Student: The target is a transcriptional regulator: MAALNAVAKRIHNVSPDPVQLTLDDGSTAVYRMHSTEFFQQEFQAEGERVDEADAEYRLITSEDNESVLIGRSGADEDGWTMVGEVTEAVRDEG

The starting nanobody, numbered sequentially along the chain: EVQLVESGGGVVQPGGSLRLSCVASRIIIKNLVVAWYRQTPGNQRDWLATILNNGRTSYADSVKGRFTVSRDNAKNTVYLQMNSLRPEDTALYYCRDGFNGYWGQGTLVTVSS

Here is the predicted structure of the unmutated complex.
């Protein structure tokens, strides 16, 4: 039985409530995912960072299912560019 | 619109090598998650290898040790170096932008005697 990525599962379980994500560079911010989906082991989500206007964020699992990757698209940008890897996800208590 | 264009396919004998290229336009390739896939007729596309923006790479078991993905940021290009090729590596090879879902049109690799 194939296991779901633990970080992805936590994001899925917290959403659409705000989730605090920590990235591989150590930075932390609060996001709200307005959609999340598992297709088998593949995770994807789209949402916004609560302290940032006019940008979209997309989360995907890597093909080997070992990482959750986060990309950003600003208001004047075409498409998402990779921001980092999500290393921790917790419900935002704030 | 972001576009990815594959090249470098061809005919090669078993045991030979090829290097495929994936060139990006309208976006900086180091800011992408780029993956290589291949497809044989009648089958789904199979994942082969991925390179992340930080240079971390990962490989499917079927190609580990034979294929290497790399990136040359100055040329806005991701490469797939394929060594020790076998007839079962014959396929149409694609690169893909993981976040945007763009696919190239593919480049054909044929491994035969």
């Amino acid at each position: 039985m194939a296991a779901l990525n633990a970080v992805a599962k936590r994001i899925h379980n917290v959403s659409p409530d705000p989730v605090q994500l920590t990235l591989d560079d150590g930075s932390t911010a609060v996001y709200r995912m307005h959609s999340t989906e598992f297709f088998q082991q593949e995770f994807q989500a789209e949402g916004e960072r609560v302290d940032e206007a006019d940008a979209e964020y997309r989360l995907i699992t890597s093909e080997d299912n070992e990482s959750v990757l986060i990309g950003r698209s600003g208001a004047d940008e075409d498409g998402w560019t990779m921001v980092g890897e999500v290393t921790e996800a917790v419900r935002d208590e704030g | 619109e972001v576009q990815l264009v594959e090249s470098g396919g061809g005919v090669v004998q078993p045991g030979g090598s090829l290097r495929l290229s994936c060139v990006a336009s309208r976006i900086i390739i180091k800011n992408l998650v780029v993956a290589w896939y291949r497809q044989t007729p009648g089958n789904q596309r199979d994942w082969l290898a991925t390179i992340l923006n930080n240079g971390r790479t990962s490989y499917a078991d079927s190609v580990k040790g034979r294929f290497t993905v790399s990136r040359d940021n100055a040329k806005n290009t991701v490469y797939l170096q394929m060594n020790s090729l076998r007839p079962e590596d014959t396929a149409l090879y694609y690169c893909r932008d993981g976040f945007n879902g763009y696919w190239g049109q593919g480049t054909l690799v044929t491994v035969s005697s």

Tutor: All structures and binding effects here are computed predictions, not experimental observations.

Student: The first candidate combines the binder replacements Asn54→Ser in CDR2 and Phe99→Trp in CDR3. What happens?

Tutor: Asn54 only grazes the target's Asp24 and Glu85. Phe99 lies against target Arg58, Ile60, Leu69, Ile70, Gly71, Trp80 and Met82, and its backbone hydrogen-bonds to Arg58. The modelled interface deteriorates sharply, with no reliable binding arrangement. Tryptophan may be too bulky here, though the replacements are not separated. The starting design remains the template that candidates are built on and compared with.

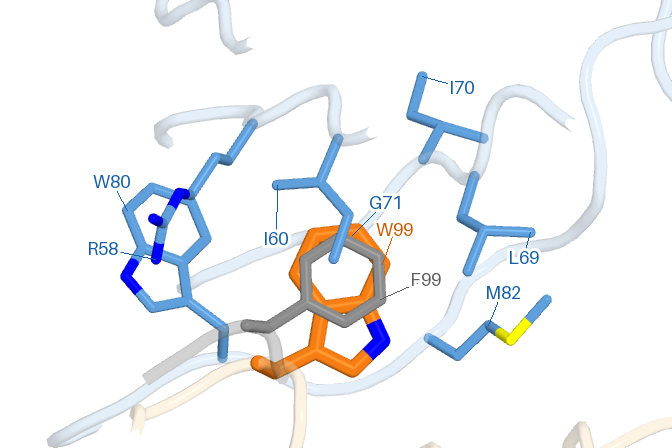
Phe99→Trp near target Arg58, Ile60 and Met82, with the old side chain gray, the new one orange and target residues blue. Each close-up shows one of several predicted models, with close polar atoms joined by dashes; some don't hold up in repeat predictions, and the text doesn't count them.

Student: What about Phe99→Leu alone?

Tutor: This removes the ring from that same, largely nonpolar patch. The candidate is predicted to bind better and becomes the template. Leu99 keeps the backbone bond to target Arg58 and rests on Ile60, Gly71 and Met82. It touches less, so a compact hydrophobic side chain probably just fits more comfortably.

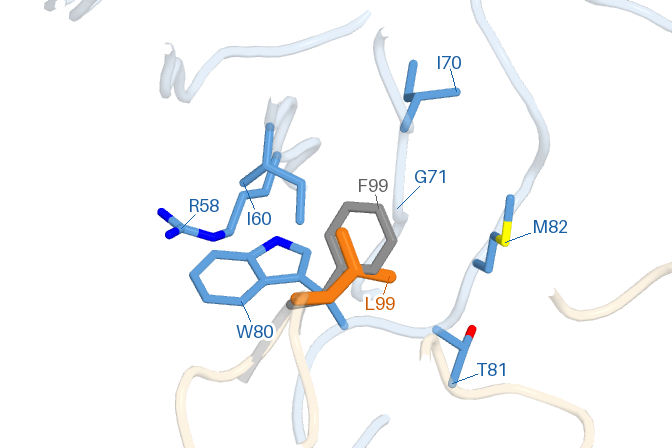
Phe99→Leu among target Arg58, Ile60, Gly71 and Met82.

Student: And Leu52→Thr in CDR2?

Tutor: Leu52 sits against the target's Leu69, Met82 and Glu85. The modelled interaction gets much weaker. Thr52 reaches only Met82, and its polar hydroxyl may be poorly suited to these greasy surroundings.

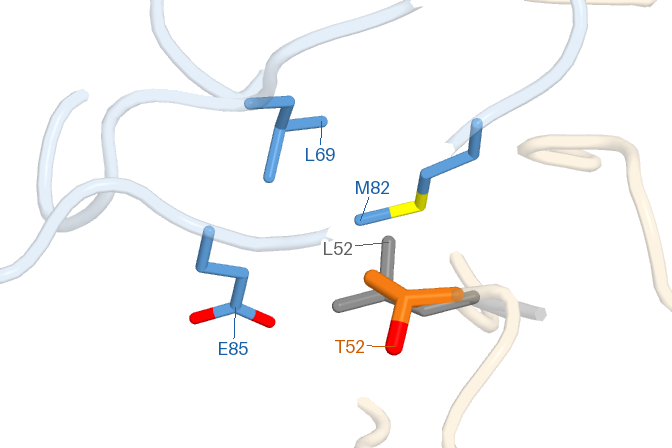
Leu52→Thr beside target Leu69, Met82 and Glu85.

Student: How does Leu99→Tyr fare?

Tutor: A ring with a hydroxyl replaces the leucine lying on target Ile60, Gly71 and Met82. The candidate is predicted to bind worse. Tyr99 restores phenylalanine's broad contacts and adds hydrogen bonds to Arg58 and Gly71, while binder Arg96 gains a salt bridge to target Glu63. However, binder Asn31 loses its hold on target Thr81 and Met82, and binder Tyr37 its hydrogen bond to Glu63. The larger residue seems to gain locally by unsettling the rest.

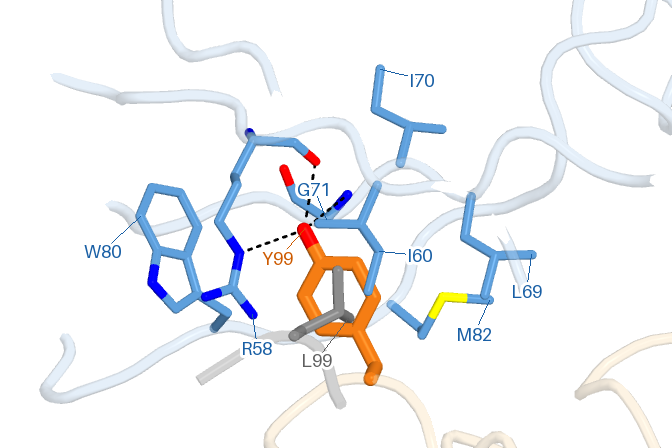
Leu99→Tyr among target Arg58, Ile60, Gly71 and Met82.

Student: Suppose Asn53→Arg comes with Asn54→Gly, both in CDR2.

Tutor: Asn53 leans on the target's Met82 and hydrogen-bonds to its backbone, while Asn54 is peripheral. Predicted binding is far worse, and no trustworthy complex emerges. Arginine may be too long to reproduce that bond, or glycine may loosen the loop.

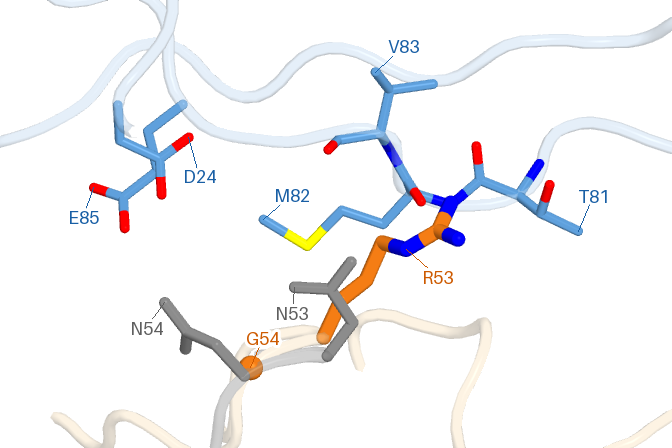
Asn53→Arg and Asn54→Gly, overlaid on the template's pose, near target Asp24, Met82 and Glu85.

Student: What do Val34→Ile in CDR1 and Ser58→Thr in CDR2 do?

Tutor: Val34 has no persistent target contact, and the binder's Ser58 just brushes target Asp64. The modelled interface improves, and both replacements enter the template. Their contacts are unchanged, and binder Tyr37 even loses its bond to target Glu63, so contacts do not explain the gain. Either residue might help support the binder's own strands.

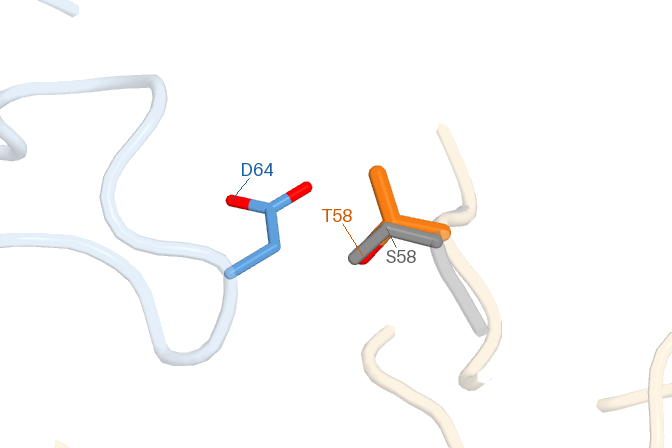
Ser58→Thr beside target Asp64.

Student: Next is Leu52→Asp with Leu99→Ile.

Tutor: Both leucines touch the target's Met82, with Leu52 also on Leu69 and Glu85, and Leu99 on Ile60 and Gly71. The modelled interaction gets far weaker, leaving the binder's placement uncertain. Aspartate would put a negative charge near Glu85 and nonpolar groups, a plausible penalty, although isoleucine's different branching could also matter.

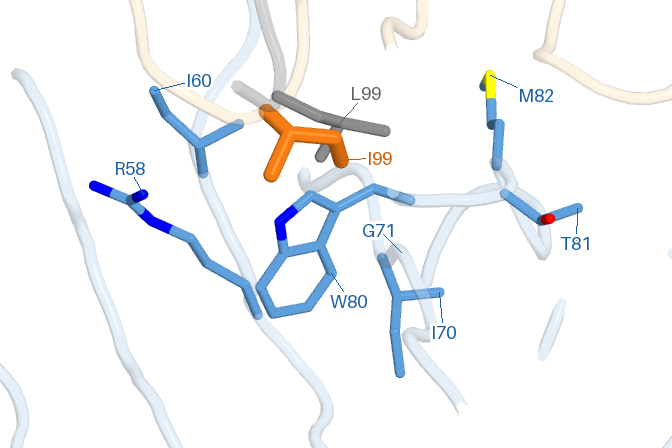
Leu99→Ile near target Arg58, Ile60 and Met82.

Student: What if Leu52→Tyr, Asn53→Met and Leu99→Glu come together?

Tutor: All the old residues contact target Met82, Asn53 through a hydrogen bond as well. This candidate is predicted to bind much worse and has no dependable pose. Methionine cannot make asparagine's side-chain bond, glutamate brings charge to a hydrophobic patch, and tyrosine adds bulk. Any of these could be responsible.

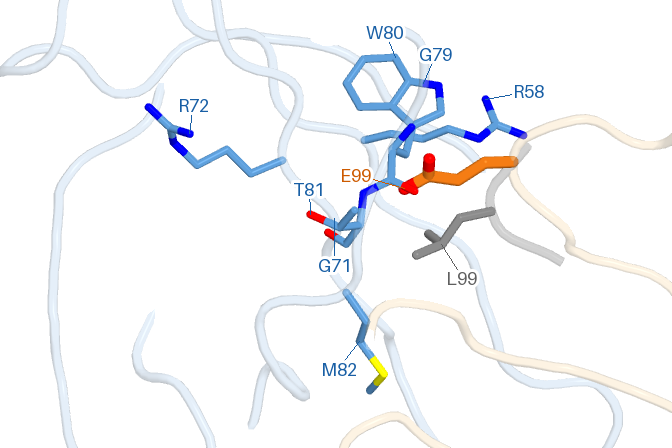
Leu99→Glu, overlaid on the template's pose, near target Arg58, Gly71 and Met82.

Student: And Asn100→Pro in CDR3?

Tutor: Asn100 rests on the target's Gly79 and Trp80 and hydrogen-bonds to the Trp80 backbone. The modelled interface deteriorates badly, with no convincing docking. Proline has no hydrogen-bond donor and restricts the backbone, so it probably removes that bond and may distort the loop beside Leu99.

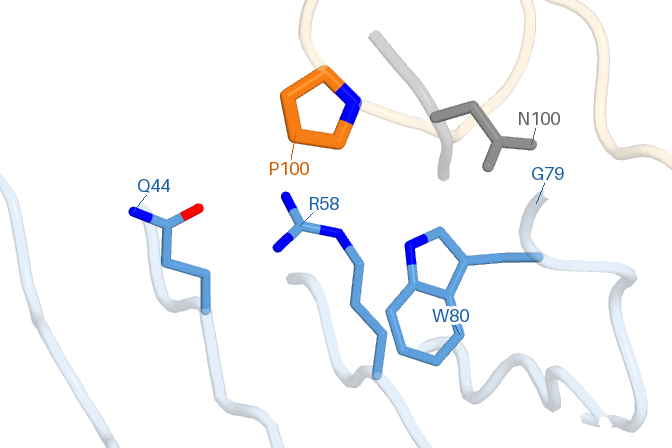
Asn100→Pro, overlaid on the template's pose, near target Gly79 and Trp80.

Student: How does Leu52→Thr behave now that the template carries Ile34 and Thr58?

Tutor: Leu52 still meets target Leu69, Met82 and Glu85. Once more, the modelled interaction gets much weaker. Thr52 retains only Met82, and a new hydrogen bond from binder Asn54 to target Asp24 does not compensate. The repeat supports the idea that a polar group is unwelcome here.

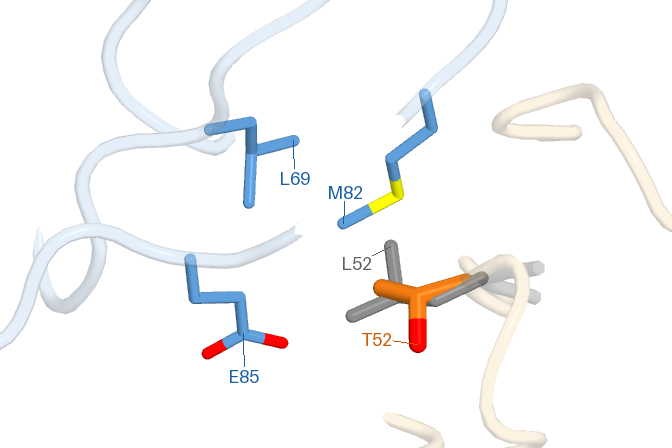
Leu52→Thr with target Leu69, Met82 and Glu85.

Student: What about Asn31→Leu in CDR1 with Leu52→Val?

Tutor: Asn31 touches the target's Thr81 and forms a backbone-to-backbone hydrogen bond with Met82, next to where Leu52 sits. Binding is predicted to be far worse, without a credible arrangement. Leucine could in principle keep a backbone bond, but may disturb the loop shape that presents it. Valine's share cannot be judged from this pair.

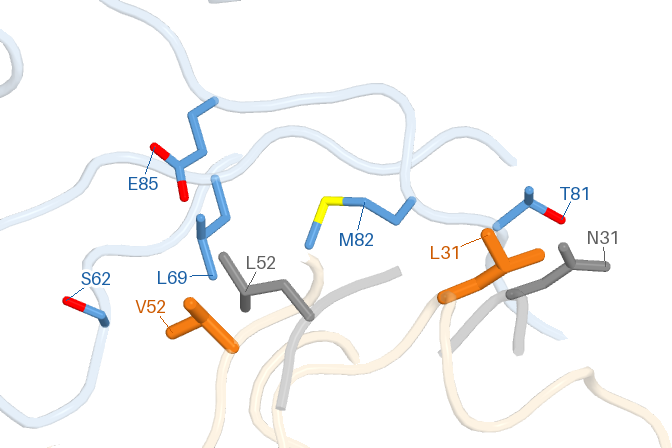
Asn31→Leu and Leu52→Val near target Leu69, Thr81 and Met82.

Student: Then comes Asn31→Gln, Leu32→Tyr and Leu99→Pro.

Tutor: Asn31 and Leu99 bond through their backbones to target Met82 and Arg58 respectively, while Leu32, in CDR1, skims Trp80. The modelled interface deteriorates greatly, and no pose is well supported. Proline could disrupt the backbone at 99, and the larger CDR1 residues could shift their loop.

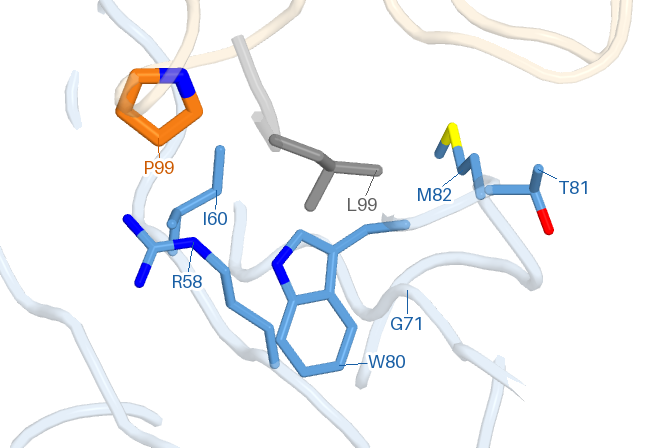
Leu99→Pro, overlaid on the template's pose, near target Arg58, Ile60 and Met82.

Student: Does Gly98→Leu in CDR3 change anything?

Tutor: Gly98 makes only glancing contact with the target's Ile60. The modelled interaction stays about the same, so the template is kept. Leu98 hardly touches Ile60 either. Binder Tyr37 now contacts and hydrogen-bonds to target Glu63, while binder Thr50 and Arg56 lose bonds to Glu63 and Ser67 respectively. These shifts may roughly cancel.

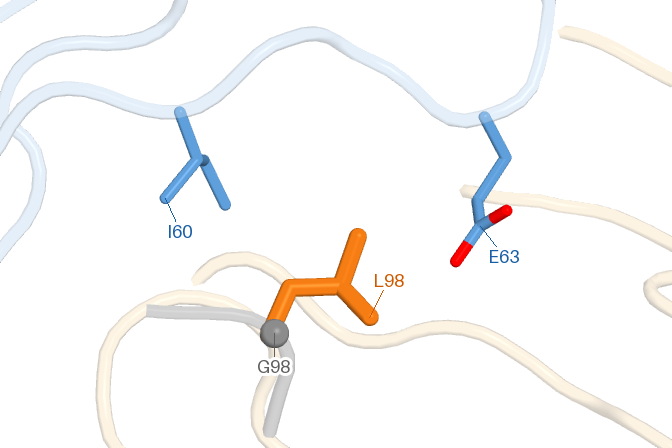
Gly98→Leu near target Ile60 and Glu63.

Student: And the combination Asn53→Tyr, Gly98→Tyr and Asn100→Asp?

Tutor: The asparagines hydrogen-bond to the target backbone at Met82 and Trp80, and Gly98 lies near Ile60. The candidate is predicted to bind far worse, with no settled position on the target. Tyrosine has a very different reach from asparagine, and aspartate lacks its amide donor, so both bonds may be lost. The ring at 98 might also crowd the interface.

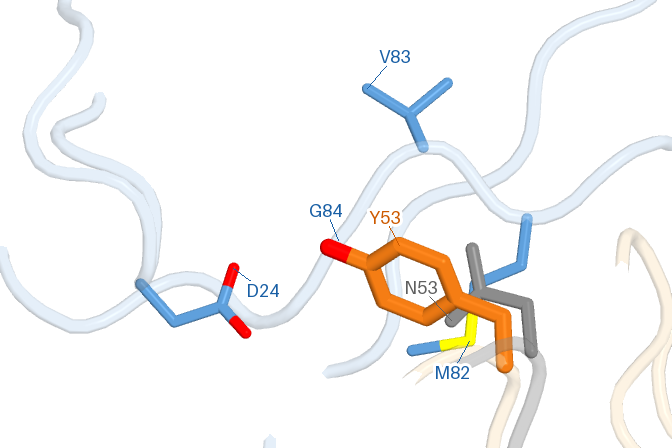
Asn53→Tyr near target Met82, Val83 and Gly84.

Student: What happens with Asn53→Glu and Arg56→Gly in CDR2, plus Leu99→Ile?

Tutor: Asn53 and Leu99 both touch target Met82, while Arg56 forms a salt bridge with target Glu85 and a hydrogen bond with Ser67. The modelled interaction weakens greatly, and the docking becomes unreliable. Removing a positive charge and adding a negative one near Glu85 is a likely cause. Isoleucine again has company, so its own effect is unknown.

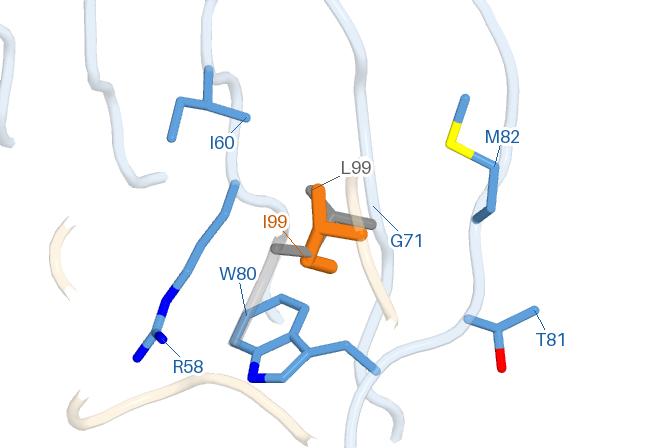
Leu99→Ile among target Arg58, Gly71 and Met82.

Student: How about Leu52→Phe with Gly98→Trp?

Tutor: Leu52 lies on target Leu69, Met82 and Glu85, and Gly98 scarcely reaches Ile60. The modelled interface deteriorates severely, yielding no reliable complex. Both new residues are hydrophobic, so the bulk of one or both rings is the more likely problem.

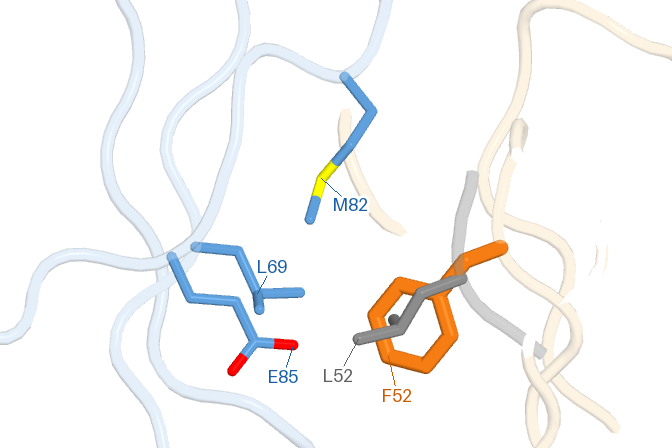
Leu52→Phe beside target Leu69, Met82 and Glu85.

Student: And Lys30→Ser with Val33→Ala, both in CDR1?

Tutor: Lys30 has no lasting target contact, whereas Val33 presses on the target's Leu69 and Met82. The modelled interaction gets stronger, making this the template. Ser30 stays clear of the target, Ala33 only brushes those residues, and binder Arg56 loses its bond to target Ser67. Contacts offer no clear explanation. Alanine might relieve crowding, but serine could equally contribute.

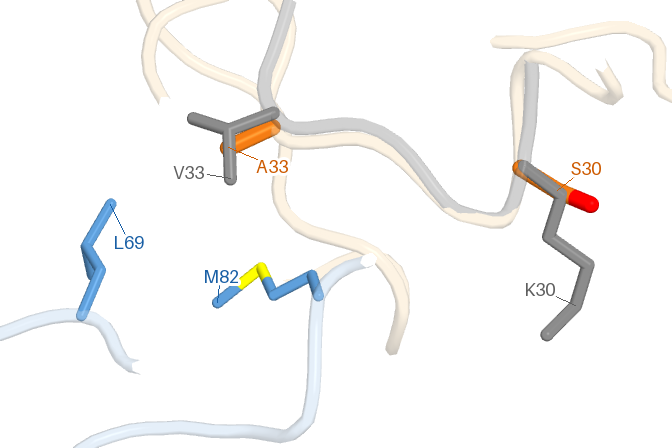
Lys30→Ser and Val33→Ala, with target Leu69 and Met82.

Student: What about Leu52→Val, Asn54→Ser and Gly98→Leu together?

Tutor: Leu52 contacts target Leu69, Met82 and Glu85, Asn54 grazes Asp24, and Gly98 grazes Ile60. The candidate is predicted to bind better, and all three are kept. Val52 touches only Met82, Ser54 lightly meets Asp24 and Glu85, and Leu98 skims Ile60 and Leu69. Binder Tyr37 takes over from Thr50 in bonding to target Glu63, and Leu99 now also lies against target Arg58.

No single replacement can be credited. Still, valine has the same contact threonine had, which suggests that threonine's trouble was polarity more than size, though the template has changed too. It also points suspicion at Trp99 and Leu31 in the earlier pairs containing Ser54 and Val52.

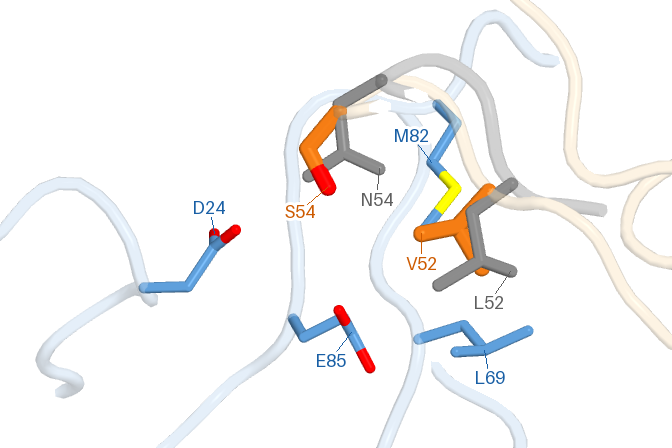
Leu52→Val and Asn54→Ser near target Asp24, Leu69, Met82 and Glu85.

Student: Which design is best overall?

Tutor: That last candidate, which has a confidently modelled interface and is predicted to bind far better than the start. It carries Lys30→Ser, Val33→Ala, Val34→Ile, Leu52→Val, Asn54→Ser, Ser58→Thr, Gly98→Leu and Phe99→Leu.

Its sequence is: EVQLVESGGGVVQPGGSLRLSCVASRIIISNLAIAWYRQTPGNQRDWLATIVNSGRTTYADSVKGRFTVSRDNAKNTVYLQMNSLRPEDTALYYCRDLLNGYWGQGTLVTVSS

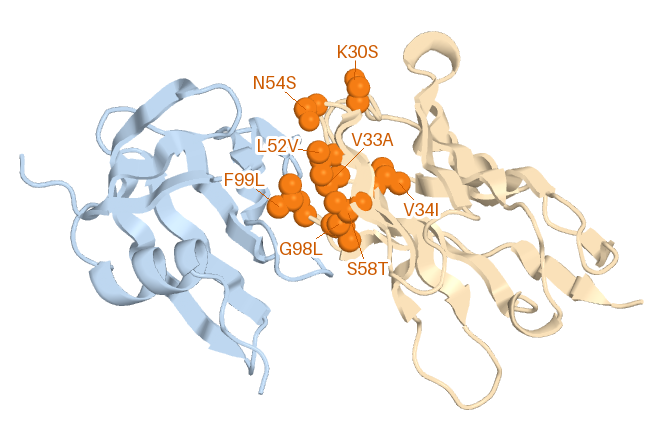
The whole final complex, with the target pale blue, the binder pale orange and side chains that differ from the start as orange spheres.

Student: So what does this target want from a binder?

Tutor: The predictions favor modestly sized hydrophobic side chains on the target strands around Ile60 and Met82: leucine at binder position 99, and leucine or, in the final setting, valine at 52. Around them, they favor keeping Asn31, Asn53 and Asn100, which hydrogen-bond to the target backbone at Met82 and Trp80, although only Asn100 is replaced on its own. Binder Arg56 supplies a positive charge for target Glu85, while framework Tyr37 and Trp47 meet the target loop at Glu63 and Asp64.

They disfavor rings at 99, threonine at 52 and proline at 100. Less certainly, since these come only in combinations, they disfavor acidic residues in the hydrophobic patch and large rings at 52, 53 or 98. Here, a comfortable fit that preserves the backbone hydrogen bonds appears to matter more than extra contacts.